# Review of a helical minibinder against an ISKra4 family transposase

The target is an ISKra4 family transposase from Cyanobacteriota, possibly a single domain of the full protein.

Target sequence: MAVSHSTQQRLVHRQNFELPQIEQPVEELSVDGGKVRLRTPKGEPCVWRDYKGVNLHERVVGAFFHENESLVNWVNHQPLATPLTCLGDGHDGIWNIFAEIGRDSQRCEILDWYHLIENLGKVGGSQQRLDAVEACLWKGDVDGAIKQFFDWQHQRVSNFIDYLNKHRHRIVNYGYYQAEGISIGSGAIESTVKQLGRRIKISGAQWDESNVPQVLKHRCAYLNGQFST

Starting binder, 81 residues: GEEEKKQRRKAHLILELLLYQLNRQLRLDRARLAQLRREGGGSGAAQAEMADLEINIPDTEALIPETERLIARLEELAAAD

Here is the predicted structure of the unmutated complex.
Amino acid sequence: MAVSHSTQQRLVHRQNFELPQIEQPVEELSVDGGKVRLRTPKGEPCVWRDYKGVNLHERVVGAFFHENESLVNWVNHQPLATPLTCLGDGHDGIWNIFAEIGRDSQRCEILDWYHLIENLGKVGGSQQRLDAVEACLWKGDVDGAIKQFFDWQHQRVSNFIDYLNKHRHRIVNYGYYQAEGISIGSGAIESTVKQLGRRIKISGAQWDESNVPQVLKHRCAYLNGQFST
Amino acid sequence: GEEEKKQRRKAHLILELLLYQLNRQLRLDRARLAQLRREGGGSGAAQAEMADLEINIPDTEALIPETERLIARLEELAAAD
Repeated sequence: MAVSHSTQQRLVHRQNFELPQIEQPVEELSVDGGKVRLRTPKGEPCVWRDYKGVNLHERVVGAFFHENESLVNWVNHQPLATPLTCLGDGHDGIWNIFAEIGRDSQRCEILDWYHLIENLGKVGGSQQRLDAVEACLWKGDVDGAIKQFFDWQHQRVSNFIDYLNKHRHRIVNYGYYQAEGISIGSGAIESTVKQLGRRIKISGAQWDESNVPQVLKHRCAYLNGQFST
Repeated sequence: GEEEKKQRRKAHLILELLLYQLNRQLRLDRARLAQLRREGGGSGAAQAEMADLEINIPDTEALIPETERLIARLEELAAAD
């Protein structure tokens, strides 16, 4: 007798998808934030909740919903190299996570180039100025970038300058780093959060909060190649 | 070969960043501890922060020469090429 479709679905949902253990040293990793839409009672507004995507470059991905301790534990059980680069966006929560990963003697923090440029784009204004700012930042020239705004007083500019100063120690010569083969971030297509998000948000999908960890594990297992085809 | 030389150049560049970040953290921690000592550490939170800094500063101080030794080793290997 053929197994019913609903029985097959129950068997898939019962699978425990463990995140892999890497055998070779992790030299680069990134953490960024994503959002998942929760199922809400009829008549109530949609609710979005944050999760964190982790990429152990370019070997495996993990995703964690309100489970920062689990994230830190998983990463710390990997063979972490010295030196280890940690790419993050501009949110303090990410840097606080990095502070618990590995040892201070091995961990370097780098502000993700693509998140940096995304924040630059939010400033607006002339494309000529934005291009000049980007050229400065590509070389790690924070002071040169700030000087491009000398004649424009606006809250969005002040916010961006504060952002640059806050992260000055994490802004590197991205062009040189990229040329030497050091990861400077993930583009929109290759971002772990973007890949997970596309599969989670399909057709307005809404998730019960209790199922989100398993859904994230399933999607990570798919991305890590843990399914037979 | 060439892949090993490239990996050593990457490690060297990243270790220089690490050294910069360690020195920055040490400077900030020393300044913070000095500020807390001047203010007398009147709160429990201030006393806890001072205790953490008094542990962390020597740890960071020890990491800097270790990082410098790693960089020096990479420079020796590059010179031997």

The site on the target includes the strand from Arg107 to Ile110, with Thr82, Pro83, Asp104 and Ser105 nearby, and a stretch of helix and loop from His169 to Ile182. The binder meets it mainly through its first helix.

All structures and binding effects described here are computational predictions, not measurements. Each design is built on and compared with the reference, meaning the best design so far.

## 1. L13I

With L13I, the modelled interaction gets stronger. In the binder's first helix, Ile13 lies against target Tyr176, Tyr177, Glu180 and Ile182, just as leucine does, and binder Arg9 gains packing against Glu180. The branching of isoleucine may simply fit this partly aromatic patch better. This design becomes the reference.

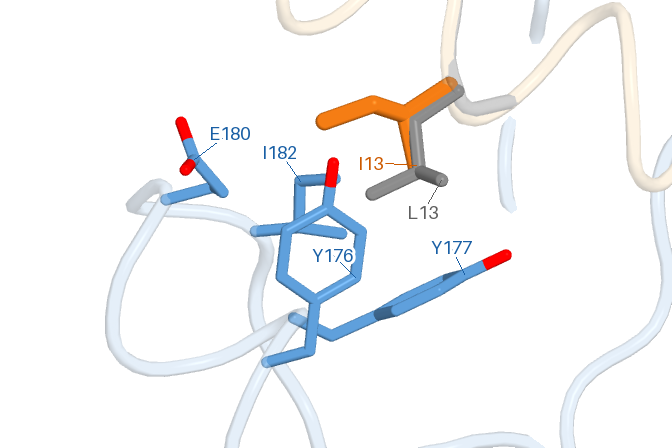
L13I, with the old side chain in gray, the new one in orange, and target Tyr176, Tyr177, Glu180 and Ile182 in blue. Throughout, dashed lines are the polar contacts of just the one model drawn; the text counts only contacts that most of the models share.

## 2. L17K

L17K comes out far behind in the prediction. Leu17, in the first helix, rests on target Cys108, Ile110, Val172 and Tyr177. Lysine hydrogen-bonds to the target's His169 backbone but gives up Ile110 and Tyr177, while binder Tyr20 loses His169. A charged group is probably a poor exchange for nonpolar packing here, and Leu17 stays.

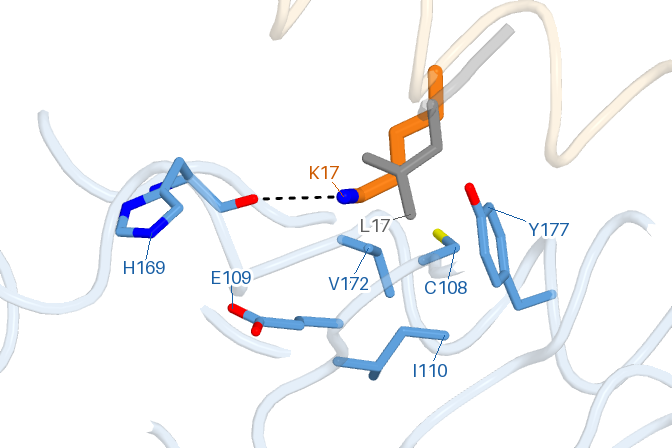
L17K among target Cys108, Ile110, His169, Val172 and Tyr177.

## 3. I14V

I14V leaves the modelled interaction essentially unchanged. The shorter side chain on the first helix still reaches target Pro83, Cys108 and Ile182, though not Thr85, and binder Lys10 loses its hydrogen bond to the target's Gly181 backbone. These losses appear tolerable, but the reference keeps Ile14.

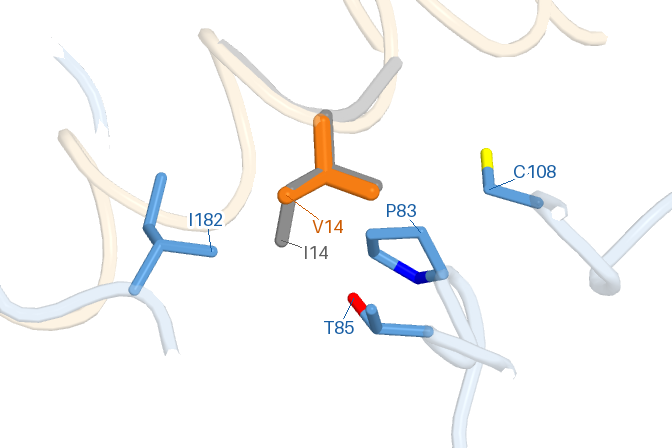
I14V beside target Pro83, Thr85, Cys108 and Ile182.

## 4. T60L + L70R

T60L + L70R comes out ahead in the prediction. Both positions are in the binder's second helix. Residue 60 has no stable target contact before or after, and residue 70 only grazes target Thr82 in either form. The contacts do not explain the gain, and neither replacement can be credited alone. Both are carried forward.

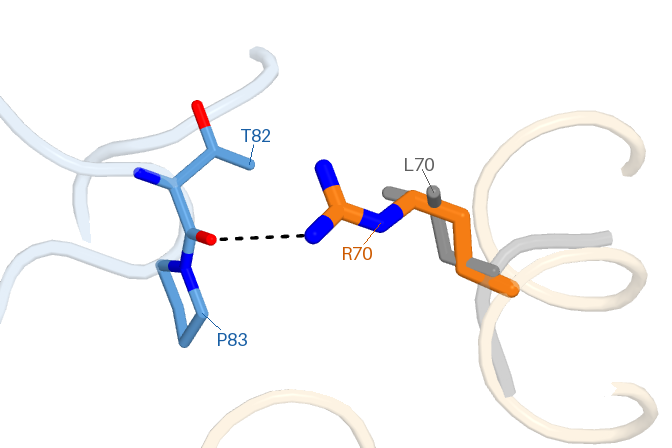
The L70R replacement near target Thr82 and Pro83.

## 5. K10M + Q21I

The modelled interaction gets much weaker with K10M + Q21I. In the reference's first helix, Lys10 hydrogen-bonds to the target backbone at Gly181, and Gln21 does so at Glu109 and His169. The new nonpolar side chains cannot reproduce those bonds, a plausible cause. However, the variant cannot be placed reliably on the target, so its contacts are unknown. Neither replacement is kept.

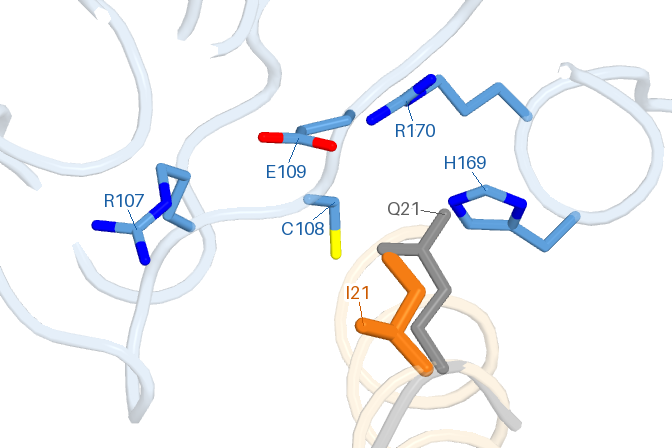
Q21I, laid onto the reference pose, near target Cys108, Glu109 and His169.

## 6. Q21M

Q21M falls far behind in the prediction. Methionine touches target Cys108 and Glu109 but lacks glutamine's hydrogen bonds to the backbone of Glu109 and His169. Binder Leu17 also loses target Tyr177, and binder Leu63 loses target Asp104. The glutamine amide seems to help seat the helix, and it is retained.

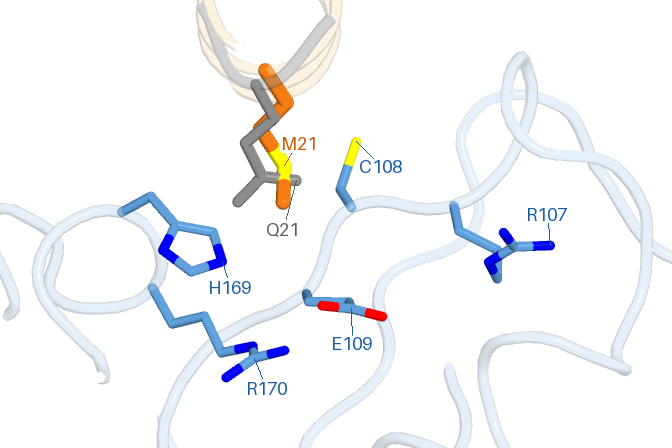
Q21M beside target Arg107, Cys108, Glu109, His169 and Arg170.

## 7. K10R

K10R is about level with the reference in the prediction. Lysine bonds to the target's Gly181 backbone and leans on Ile182, whereas arginine lies along Glu180, Gly181 and Ile182 without that bond. Binder Leu18 also picks up target Gln106. A long, positive side chain may matter more than the particular bond. Lys10 remains.

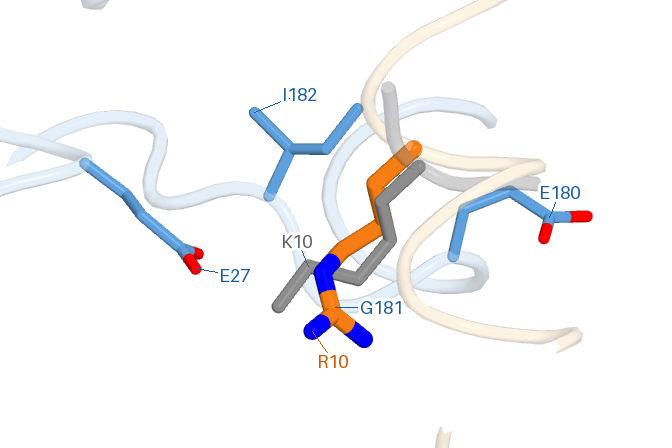
K10R near target Glu180, Gly181 and Ile182.

## 8. L63V

L63V makes the modelled interaction stronger. On the second helix, valine keeps leucine's contact with target Ser105 and releases Asp104. Binder Lys10, Leu18 and Leu22 gain packing against target Gly181, Pro83 and Ser105, respectively, while binder Arg9 and Ile14 lose some of theirs. The smaller residue may let the helices settle differently. This is the new reference.

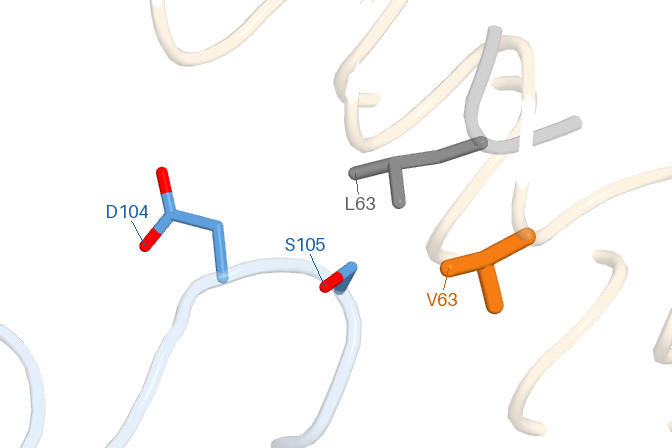
L63V next to target Asp104 and Ser105.

## 9. L17I

L17I comes out behind in the prediction and is set aside. Isoleucine holds on to target Cys108 and Val172 but misses Ile110 and Tyr177. Since it is about as hydrophobic as leucine, the loss suggests that shape and reach matter at this position.

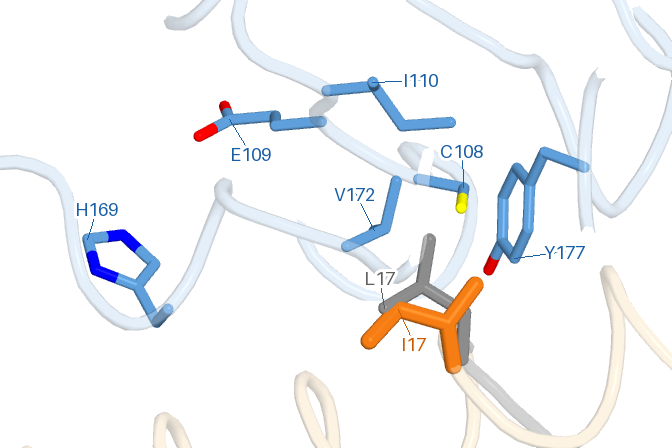
L17I among target Cys108, Ile110, Val172 and Tyr177.

## 10. L17Q + N56E

With L17Q + N56E, the modelled interaction gets weaker. Binder Gln17 trades packing on target Ile110 and Tyr177 for a hydrogen bond to the His169 backbone. In the second helix, Asn56 hydrogen-bonds to target Asp104, whereas Glu56 makes no lasting contact, perhaps because the acids repel. Either replacement could be responsible, and the reference stands.

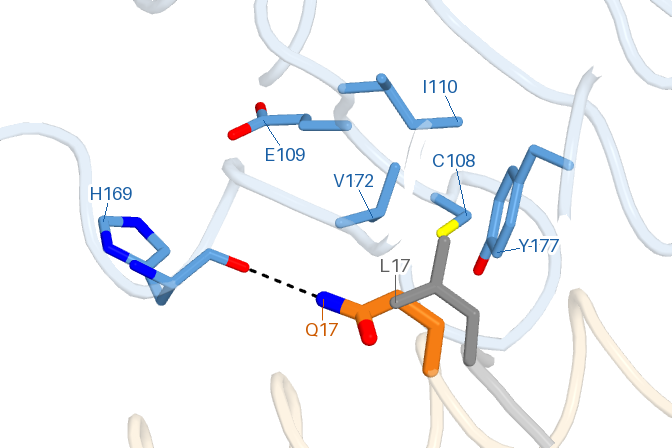
L17Q with target Cys108, Ile110, His169, Val172 and Tyr177.

## 11. K10Q

The prediction puts K10Q far behind the reference. Glutamine bonds to the target's Glu180 backbone in place of lysine's contacts with Gly181 and Ile182, and the binder shifts position. Given that arginine is tolerated, the likely cost is lost positive charge, shorter reach or both. Lys10 is kept.

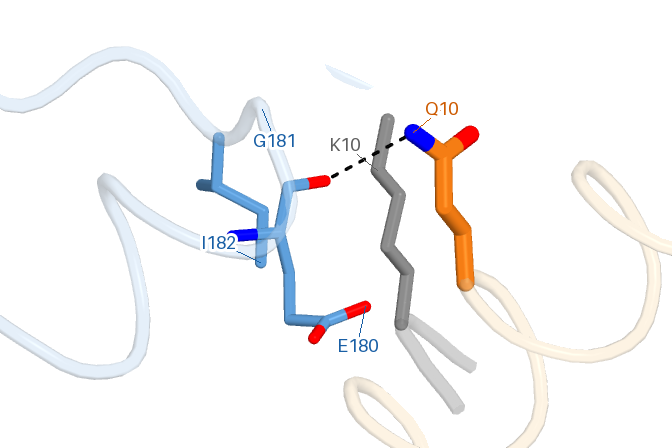
K10Q beside target Glu180, Gly181 and Ile182.

## 12. R70A

R70A weakens the modelled interaction. In the current reference, binder Arg70 hydrogen-bonds to the backbone of target Thr82, which alanine's side chain cannot do. Binder Leu18 and Leu22 also lose target Pro83 and Ser105, although binder Ile14 regains Thr85 and Cys108. Arginine appears to steady this edge of the interface, and it stays.

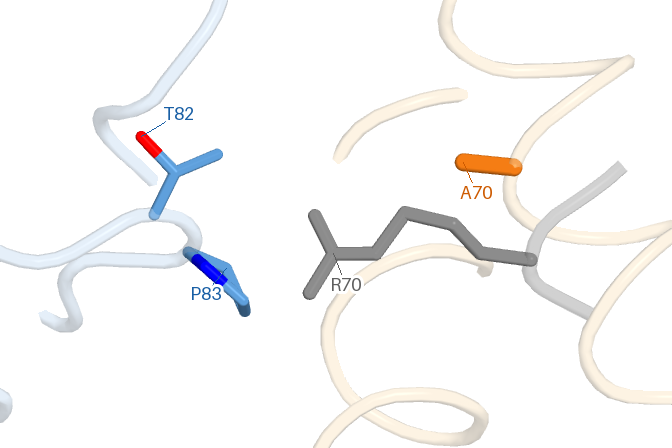
R70A near target Thr82 and Pro83.

## 13. L17K + L60F

L17K + L60F comes out behind in the prediction. Binder Lys17 again loses target Ile110 and Tyr177, this time bonding to the backbone of Glu109 and His169. Binder Leu60 now touches target Asp104 and Ser105, and phenylalanine does likewise. The setback is smaller than in design 2, but the reference differs, so Phe60 cannot be credited. Neither replacement is adopted.

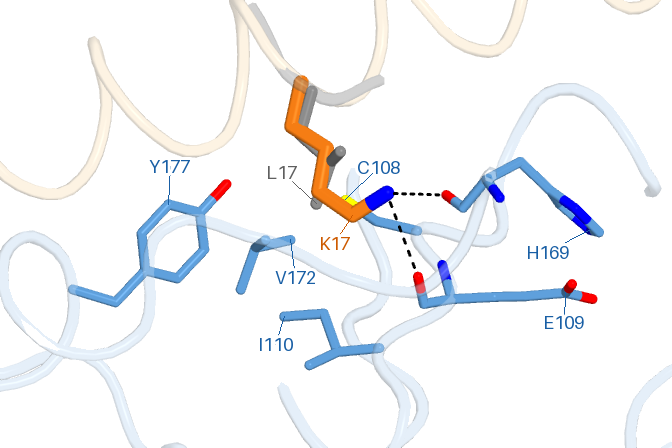
L17K beside target Cys108, Glu109, Ile110, His169, Val172 and Tyr177.

## 14. L18T + R24L

L18T + R24L makes the modelled interaction much weaker. In the first helix, Thr18 abandons leucine's packing on target Pro83 and Cys108 for contact with Ser105 and a bond to the Arg107 backbone. Binder Leu24 still touches target His169 but lacks arginine's charge. Lost nonpolar packing at position 18 is a plausible cause, though the replacements are not tested separately. Both are dropped.

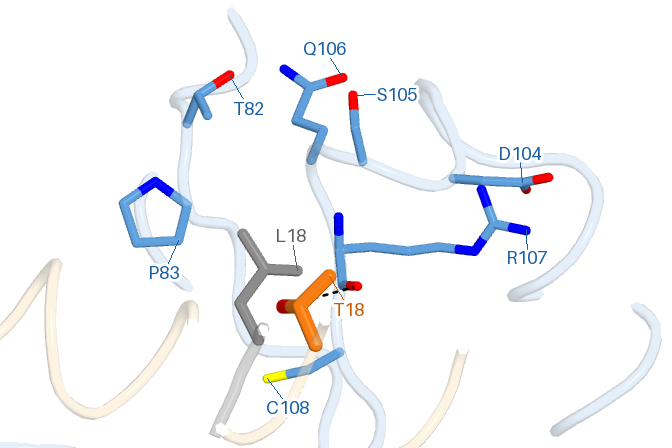
L18T among target Pro83, Ser105, Arg107 and Cys108.

## 15. L60V

L60V makes no appreciable difference in the prediction. Valine keeps target Ser105 but no longer reaches Asp104, and binder Asn56 loses its packing there too. Packing against Asp104 therefore seems to contribute little. The reference retains Leu60.

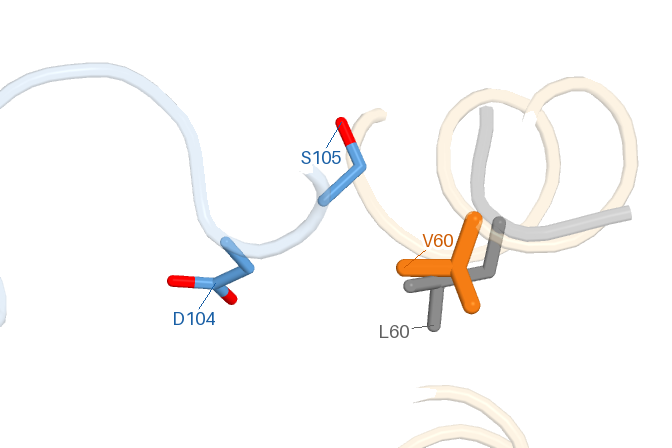
L60V next to target Asp104 and Ser105.

## 16. K10Y + L17M

K10Y + L17M lands far behind in the prediction. Binder Tyr10 finds no stable partner in place of target Gly181 and Ile182. Binder Met17 keeps target Cys108 and Val172 and adds Arg170, but loses Ile110 and Tyr177, and the binder moves on the site. Both replacements may contribute, and neither is carried forward.

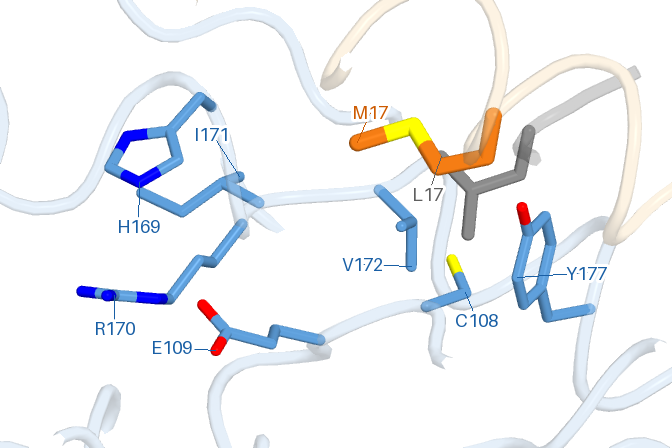
L17M among target Cys108, Arg170, Val172 and Tyr177.

## The best design

Design 8 is the best overall. It carries L13I + T60L + L63V + L70R and comes out far ahead of the start in the prediction, with a confidently modelled interface.

Final sequence: GEEEKKQRRKAHIILELLLYQLNRQLRLDRARLAQLRREGGGSGAAQAEMADLEINIPDLEAVIPETERRIARLEELAAAD

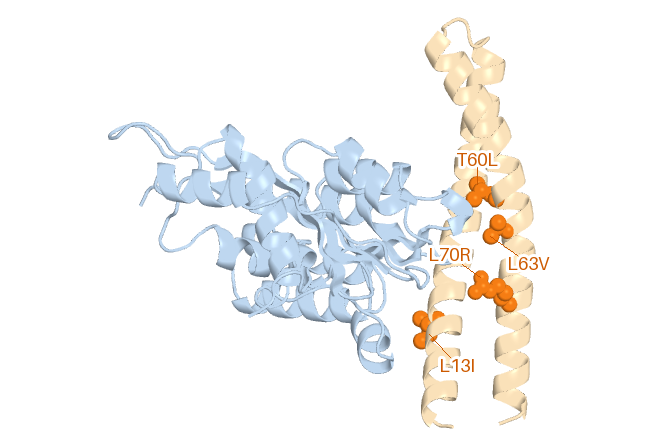
The whole final complex, with the target in pale blue, the binder in pale orange and side chains that differ from the start as orange spheres.

## What this target wants from a binder

The predictions favor an interface carried by the binder's first helix. Position 10 does best with a long, positive side chain, lysine or arginine, beside target Gly181 and Ile182. Position 17 favors leucine, the only residue tried there that reaches target Ile110 and Tyr177. Position 21 favors glutamine, bonded to the target backbone at Glu109 and His169. Nonpolar packing surrounds these anchors: isoleucine at 13, isoleucine or valine at 14, and probably leucine at 18.

On the second helix, the predictions prefer valine to leucine at 63 and arginine to alanine at 70, while leucine and valine serve about equally at 60.

The changes to avoid, by these predictions, are removing the charge at binder position 10, making 21 nonpolar, and exchanging leucine's packing at 17 for a different shape or a new hydrogen bond. An acid at 56, facing target Asp104, and threonine at 18 are also suspect, though each is seen only alongside another replacement.